How can one binder cover an exposed hydrophobic sheet while also satisfying a neighboring helix studded with both acids and bases? This site on the CRISPR-associated endoribonuclease Cas2 posed that problem to an antibody Fv. Every complex here was modeled, and every binding outcome was predicted rather than measured.

Target: MWVWVLFDLPVGTKAERKRATRFRNDLLDLGFEMVQFSVYLRHAWSREKAESFAQQVGGCVPEAGHVQVLFFTDKQYAQSQVFRGRTRPAKPDEKPRQLALF

Starting Fv: VH: EVQLLESGGGLVQPGGSLRLSCAASGFTFSGHATSWVRQAPGKGLEWVSSISRFLGLTYYADSVKGRFTISRDNSKNTLYLQMNSLRAEDTAVYYCARFTIDDSKSYRKSIVWGQGTTVTVSS VL: QAVLTQPASLSASPGASASLTCTLRSGFEVGLFSMYWYQQKPGSPPQYLLRYRSDSTKQQGSGVPSRFSGSKDASANAGILLISGLQSEDEADYYCMIRHGNIWVFGGGTKLTVL

Here is the predicted structure of the unmutated complex.
Amino acid sequence: MWVWVLFDLPVGTKAERKRATRFRNDLLDLGFEMVQFSVYLRHAWSREKAESFAQQVGGCVPEAGHVQVLFFTDKQYAQSQVFRGRTRPAKPDEKPRQLALF
Amino acid sequence: EVQLLESGGGLVQPGGSLRLSCAASGFTFSGHATSWVRQAPGKGLEWVSSISRFLGLTYYADSVKGRFTISRDNSKNTLYLQMNSLRAEDTAVYYCARFTIDDSKSYRKSIVWGQGTTVTVSS
Amino acid sequence: QAVLTQPASLSASPGASASLTCTLRSGFEVGLFSMYWYQQKPGSPPQYLLRYRSDSTKQQGSGVPSRFSGSKDASANAGILLISGLQSEDEADYYCMIRHGNIWVFGGGTKLTVL
Repeated sequence: MWVWVLFDLPVGTKAERKRATRFRNDLLDLGFEMVQFSVYLRHAWSREKAESFAQQVGGCVPEAGHVQVLFFTDKQYAQSQVFRGRTRPAKPDEKPRQLALF
Repeated sequence: EVQLLESGGGLVQPGGSLRLSCAASGFTFSGHATSWVRQAPGKGLEWVSSISRFLGLTYYADSVKGRFTISRDNSKNTLYLQMNSLRAEDTAVYYCARFTIDDSKSYRKSIVWGQGTTVTVSS
Repeated sequence: QAVLTQPASLSASPGASASLTCTLRSGFEVGLFSMYWYQQKPGSPPQYLLRYRSDSTKQQGSGVPSRFSGSKDASANAGILLISGLQSEDEADYYCMIRHGNIWVFGGGTKLTVL
């Protein structure tokens, strides 16, 4: 079972940026991988574990913005298509842009 | 027992290439985040590259981007670092490391290091 | 400018305590990061000691004695590795690390001498 976390958090103020950074680091501590700045995922061995990860994510959500947690079966994920430029579709192992350090 | 063993180090001229290998035993690389970390003589630890746990996504330090390529061969249970366009500042001991955040009480080991392999880049 | 700064050396007596600091650069806030600690003895690879985010979110490495612990000093913007009851085998280099997204950042290391 794949668990995807998609979010849109306000980042206009210093306090908002701090809360967004805290949330991203909370996701890393929960064993999620960054796919891109607002998209994180991990695998869970069971639906019960996947739901437990979703509840833990819910406990970390900042007071403003919104967060979605999506569940996909291994079959659904395996049917995904990955494109990189003009190459043929590959397994879903797309390389996201690395975070730039200051 | 989880173990990592690096190999493929040696002496190479500037501009040359080497391929480092890291053989795993006691676990499979698939499903684990793994990294290369280097240490120049008398210096500290420097992260070089990682391959991610779930998607196999690859990440590089700015100092090696475009020159180094991390890869994983699941059939051989081996992690690789292809190093091209080597420079004197790439001289270091290269460590393979497994990094897994354990969110379960039954599997709490997160980081294991290999013994290292030495790369020397000089004329 | 380095993201993580550690003092180059620290000395302490057997049986005493040592506090090893790891200071984040301005623009980073220590309270937002899990800090990882490693020990390295001469001629050996590094070994994982512990991770510290908060008192409720921390992990001890396998076989690491409880006299090793983590904390943070928010006013100094620093993570702290506390080693109590110092023993001669604690003489080593100590590295801190954080994750910033998908990349790792190491401190420069501290050489602990036990006199």

Numbering runs sequentially along each chain. Binder residues carry VH or VL, and unprefixed residues belong to Cas2. Initially, CDR-H2 lay against the sheet around E33 and L41, while CDR-L1 and CDR-L2 faced the helix from K18 to D29.

The first mutant combined VH L55F with VL L32D/H100Q. VH L55 had touched E33, V35, L41 and Y77, VL L32 the helix, and VL H100 L101. In this binder, the replacements did not alter predicted binding. In a shifted pose, VH F55 reached W4 and VL D32 paired with K18, but VL Q100 lost L101, so gains and losses may have canceled.

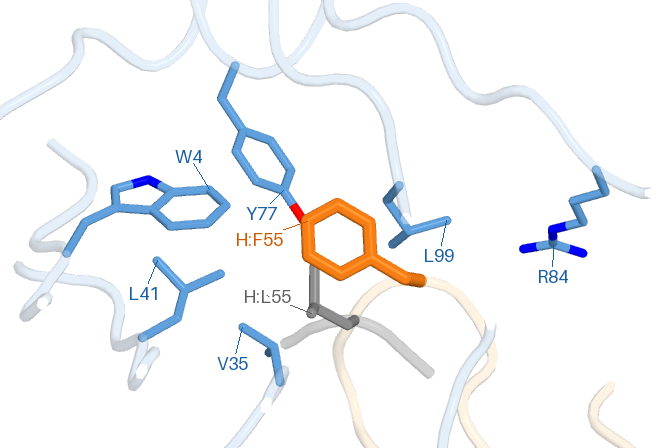
VH L55F near W4, V35, L41 and Y77, with the old binder laid onto the new pose (old side chain gray, new orange, target residues blue). The close-ups each come from a single predicted structure, whose polar contacts are dashed; some don't hold up in repeat predictions, and the text doesn't count them.

VL G27T replaced a CDR-L1 glycine that had no stable target contact. Applied to the best design so far, it was computed to be neutral. Threonine found no partner either.

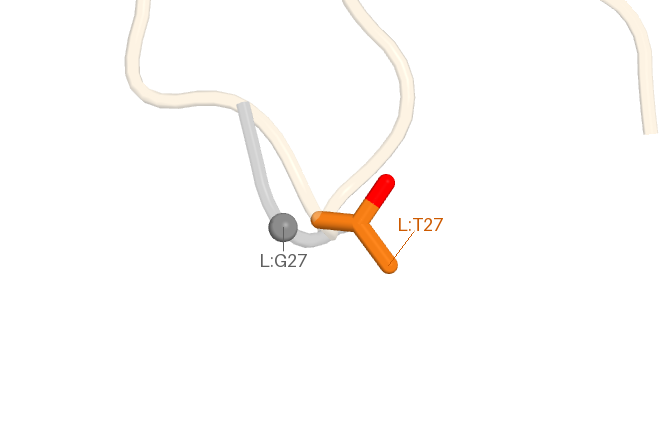
VL G27T, with no target residue close enough to draw.

VH T58I removed a CDR-H2 hydrogen bond to K95. Once it was introduced, the modeled interaction persisted at similar strength. Isoleucine rested against P92, perhaps compensating.

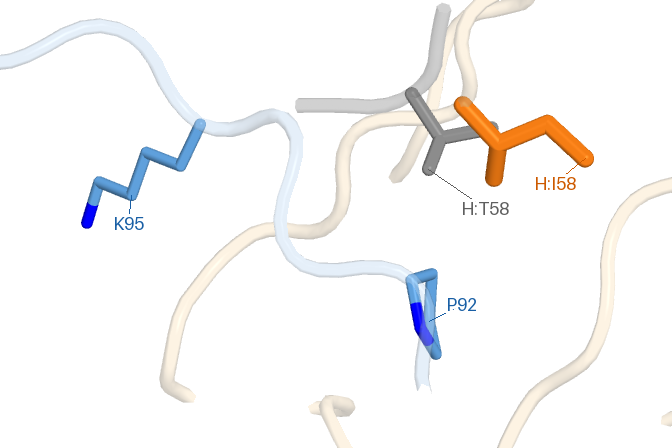
VH T58I beside P92 and K95.

VH L55R/Y59S with VL N102F changed the sheet-facing leucine and both residues hydrogen-bonded to the M34 backbone. The mutant was notable for greatly impairing predicted binding. No reliable pose emerged. A charge on the hydrophobic patch or lost backbone bonds could have been responsible.

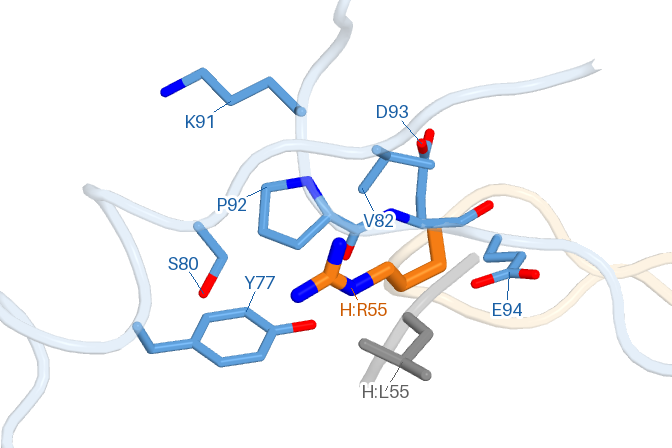
VH L55R laid onto the earlier pose, near Y77, S80 and V82.

VH L57M with VL E29Q/R99W changed, respectively, a contact with P96, a salt bridge to K18 and a glancing approach to N25 and L28. This mutant performed far worse in prediction than the best design so far. It could not be placed with confidence, and the replacements' effects could not be separated.

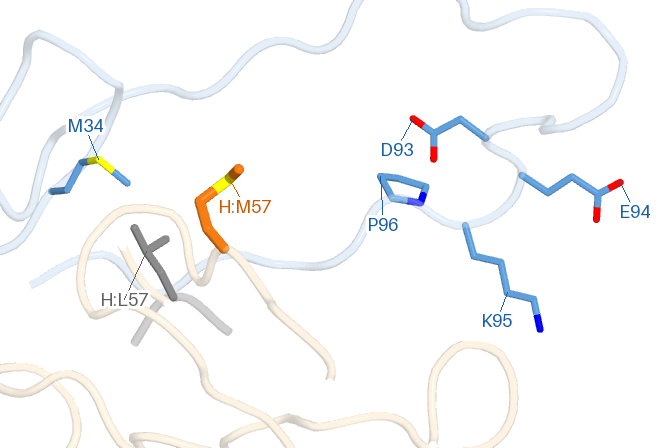
VH L57M near M34, K95 and P96.

In VL L32D/F33L/V105Y, the leucine had lain against K18, T21 and R22, the phenylalanine against N25, and the valine just at L101. With these replacements, the binder was expected to bind less tightly. The pose moved, and aspartate paired with R22 but lost T21, the new leucine only grazed N25, and tyrosine held no contact. Lost packing may have outweighed the salt bridge.

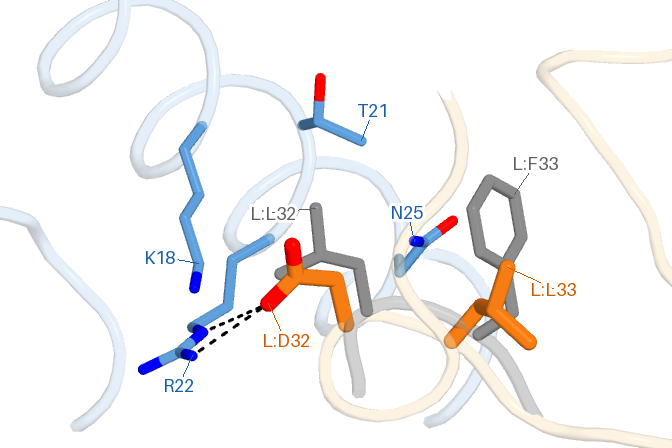
VL L32D/F33L against K18, T21, R22 and N25.

VH I101V shortened a CDR-H3 residue that skimmed L28, D29 and G31. In this binder, it left predicted binding about the same. Valine settled against G31, apparently too small a change to matter.

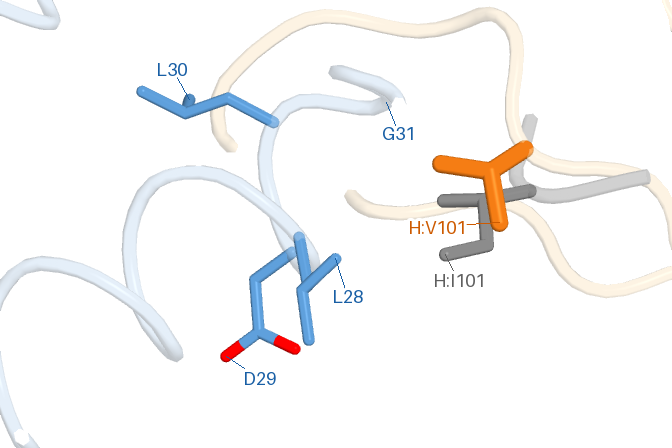
VH I101V near L28, D29 and G31.

VL E29R reversed the charge of the CDR-L1 partner of K18. Applied to the best design so far, it strongly disfavored modeled binding. The pose was uncertain, but attraction to K18 had plausibly become repulsion.

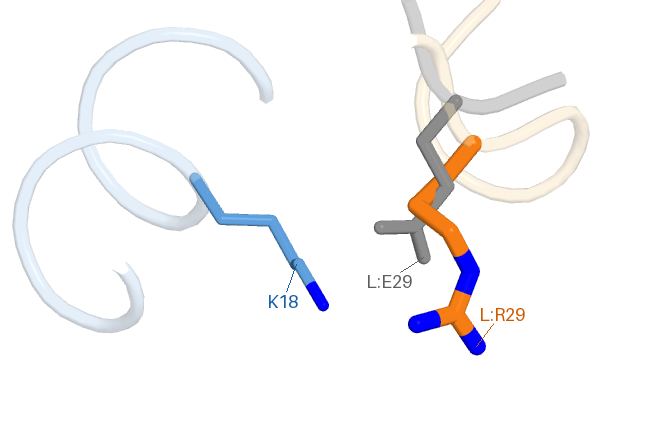
VL E29R beside K18.

VL E29W exchanged the same salt-bridging glutamate for a large, neutral aromatic. Once it was introduced, the predicted interaction weakened sharply. Again there was no dependable pose. Charge repulsion could not explain this result, making loss of the carboxylate the likelier common cause, consistent with the mutant containing VL E29Q.

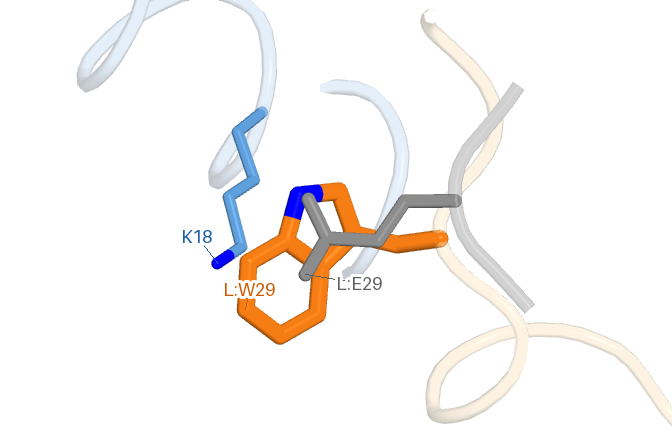
VL E29W laid onto the earlier pose, beside K18.

VH F54Y added a hydroxyl to the CDR-H2 ring nestled among W2, E33, L41, R42 and H43. Of note, it hardly moved predicted binding. Tyrosine kept those neighbors and hydrogen-bonded to the H43 backbone, but the pose shifted and VL F33 lost its packing on N25, possibly offsetting the gain.

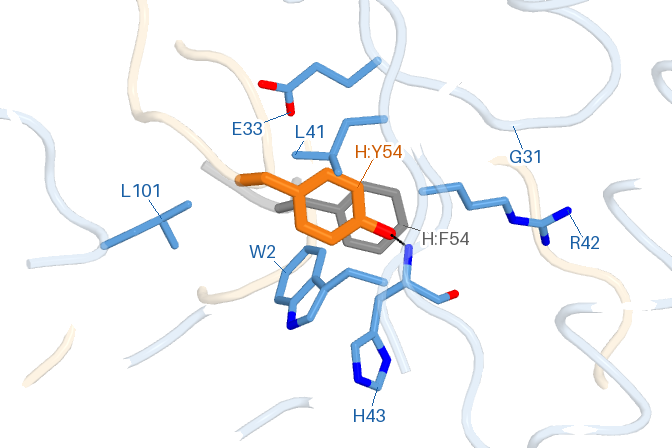
VH F54Y among W2, E33, L41, R42 and H43.

VH R53S replaced a CDR-H2 arginine that sat near R42 and bonded to E33 through its backbone. The mutant was predicted to outperform the best design so far and was carried forward. Serine kept the backbone bond and added its own hydrogen bond to E33, which probably helped, as may relief from repulsion by R42. The pose also shifted, taking VH F54 from W2 toward W4 and Y77.

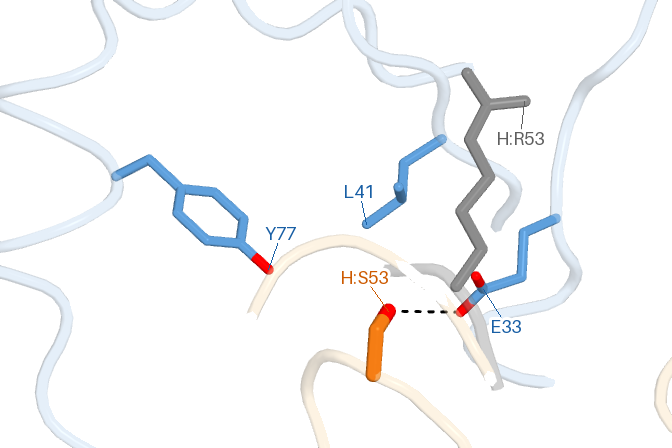
VH R53S near E33, L41 and Y77, with the old binder laid onto the new pose.

VL R99V changed a CDR-L3 arginine that now leaned on L28. With it, the binder was expected to bind about as tightly. Valine still met L28 in an adjusted pose, suggesting that a short nonpolar group sufficed.

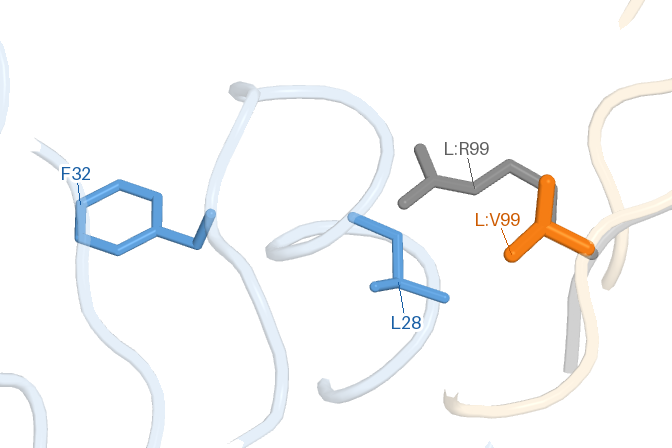
VL R99V beside L28 and F32.

VH L55F was next tried alone, where leucine now touched V35 and Q36 and made a backbone hydrogen bond to R84. In this binder, it boosted predicted binding and was kept alongside VH R53S. The partners were unchanged and so did not explain the gain, though the ring may have covered them more fully.

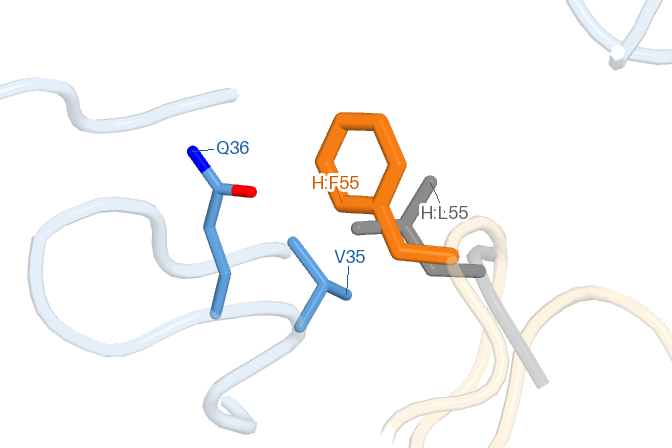
VH L55F against V35 and Q36.

VH F54A removed the ring then lying against W4, Y77 and S80. Applied to the best design so far, it disfavored computed binding. Alanine packed only against L41, and the shifted pose lost hydrogen bonds from CDR-H1 to Y77 and E33. The sheet was probably left less well covered.

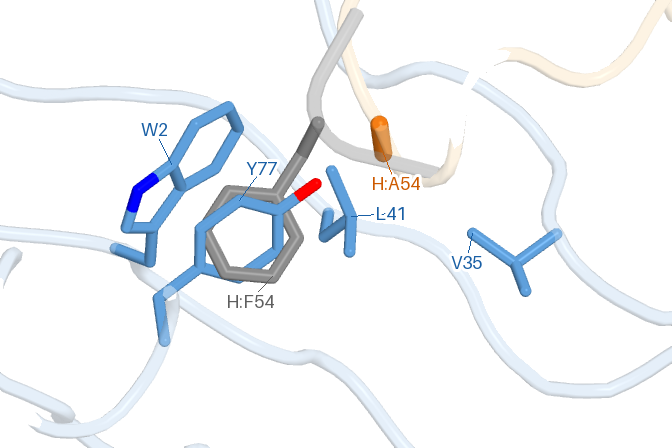
VH F54A near W2, V35, L41 and Y77, with the old binder laid onto the new pose.

VH T28S took a methyl group from a CDR-H1 residue touching W2. Once it was introduced, the modeled interaction weakened. Serine had no lasting contact, and the same CDR-H1 hydrogen bonds disappeared as the pose moved. The methyl may have helped seat the loop.

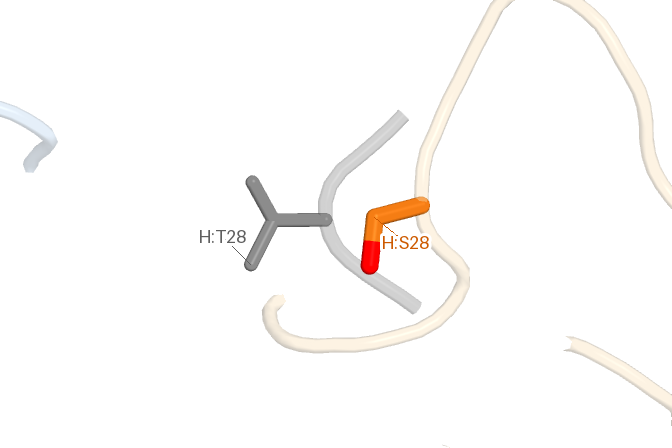
VH T28S, with the old binder laid onto the new pose and no target residue close enough to draw.

VH F55L/I101V with VL R99Q altered residues that packed against V35 and Q36, G31, and L28, respectively. The combination was noteworthy for impairing predicted binding. In a shifted pose, leucine met only V82, valine brushed R42, and glutamine touched L28 without arginine's hydrogen bond. Undoing VH L55F was a likely contributor, though it was not isolated here.

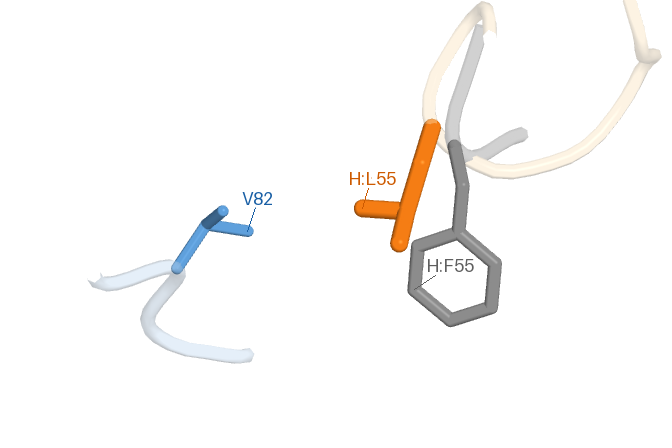
VH F55L beside V82, with the old binder laid onto the new pose.

In VH G31L/F54A with VL F33Y, the CDR-H1 glycine had scarcely reached W2, L41 and Y77, VH F54 had covered W4, Y77 and S80, and VL F33 had grazed N25. This mutant performed better in prediction than the best design so far and replaced it. The pose shifted, with leucine against W2, H43 and W45, and tyrosine against N25. Alanine touched W2 and L41 and bonded to E33 through its backbone. Since VH F54A alone had been unfavorable, leucine may have restored the missing hydrophobic cover, but no single replacement could be credited.

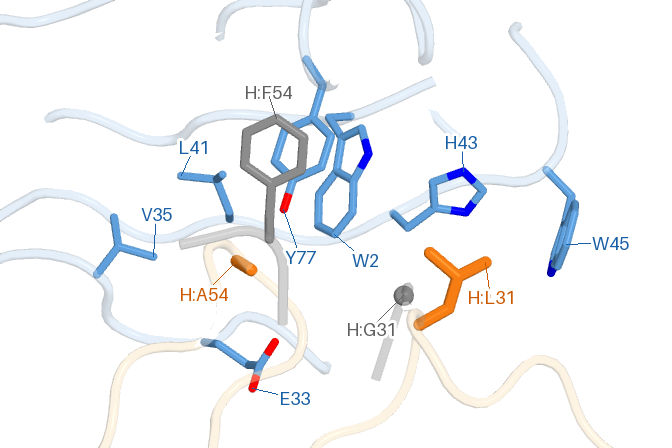
VH G31L/F54A near W2, E33, L41, H43 and W45, with the old binder laid onto the new pose.

VH I101V was tried on this background, where isoleucine rested on G31. With it, the binder was expected to bind about as tightly, and isoleucine stayed. Valine touched D29 and G31, suggesting that either branched side chain fitted.

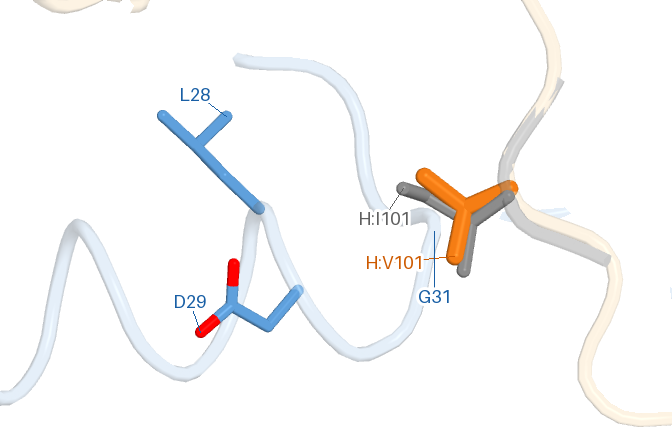
VH I101V beside L28, D29 and G31.

The best design overall carried VH G31L/R53S/F54A/L55F and VL F33Y. It was predicted to bind far better than the start, with a confidently modeled interface.

Final Fv: VH: EVQLLESGGGLVQPGGSLRLSCAASGFTFSLHATSWVRQAPGKGLEWVSSISSAFGLTYYADSVKGRFTISRDNSKNTLYLQMNSLRAEDTAVYYCARFTIDDSKSYRKSIVWGQGTTVTVSS VL: QAVLTQPASLSASPGASASLTCTLRSGFEVGLYSMYWYQQKPGSPPQYLLRYRSDSTKQQGSGVPSRFSGSKDASANAGILLISGLQSEDEADYYCMIRHGNIWVFGGGTKLTVL

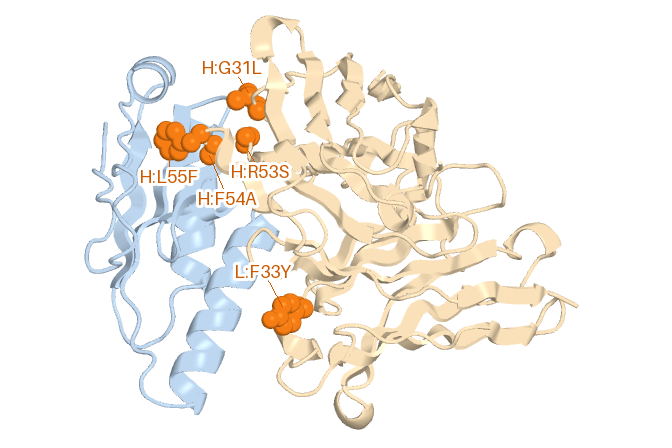
The final complex, with Cas2 pale blue, the binder pale orange and side chains that differ from the start as orange spheres.

On the sheet, the predictions favored hydrophobic cover: phenylalanine at VH 55 over W4, V35, L41 and Y77, and threonine rather than serine at VH 28. VH 54 preferred an aromatic ring, with alanine favored only alongside leucine at VH 31 and tyrosine at VL 33. At VH 53, a small hydrogen-bonding partner for E33 was preferred to a positive charge near R42.

Along the helix, they favored glutamate at VL 29 opposite K18. The best design also retained VL L32 for packing, VL S34 and VL R53 for the helix's acids, and VH Y59 and VL N102 for the M34 backbone, although none of these was tested alone. The predictions argued against removing the acid at VL 29 or trimming sheet contacts without compensation and, less certainly, against placing a charge at VH 55.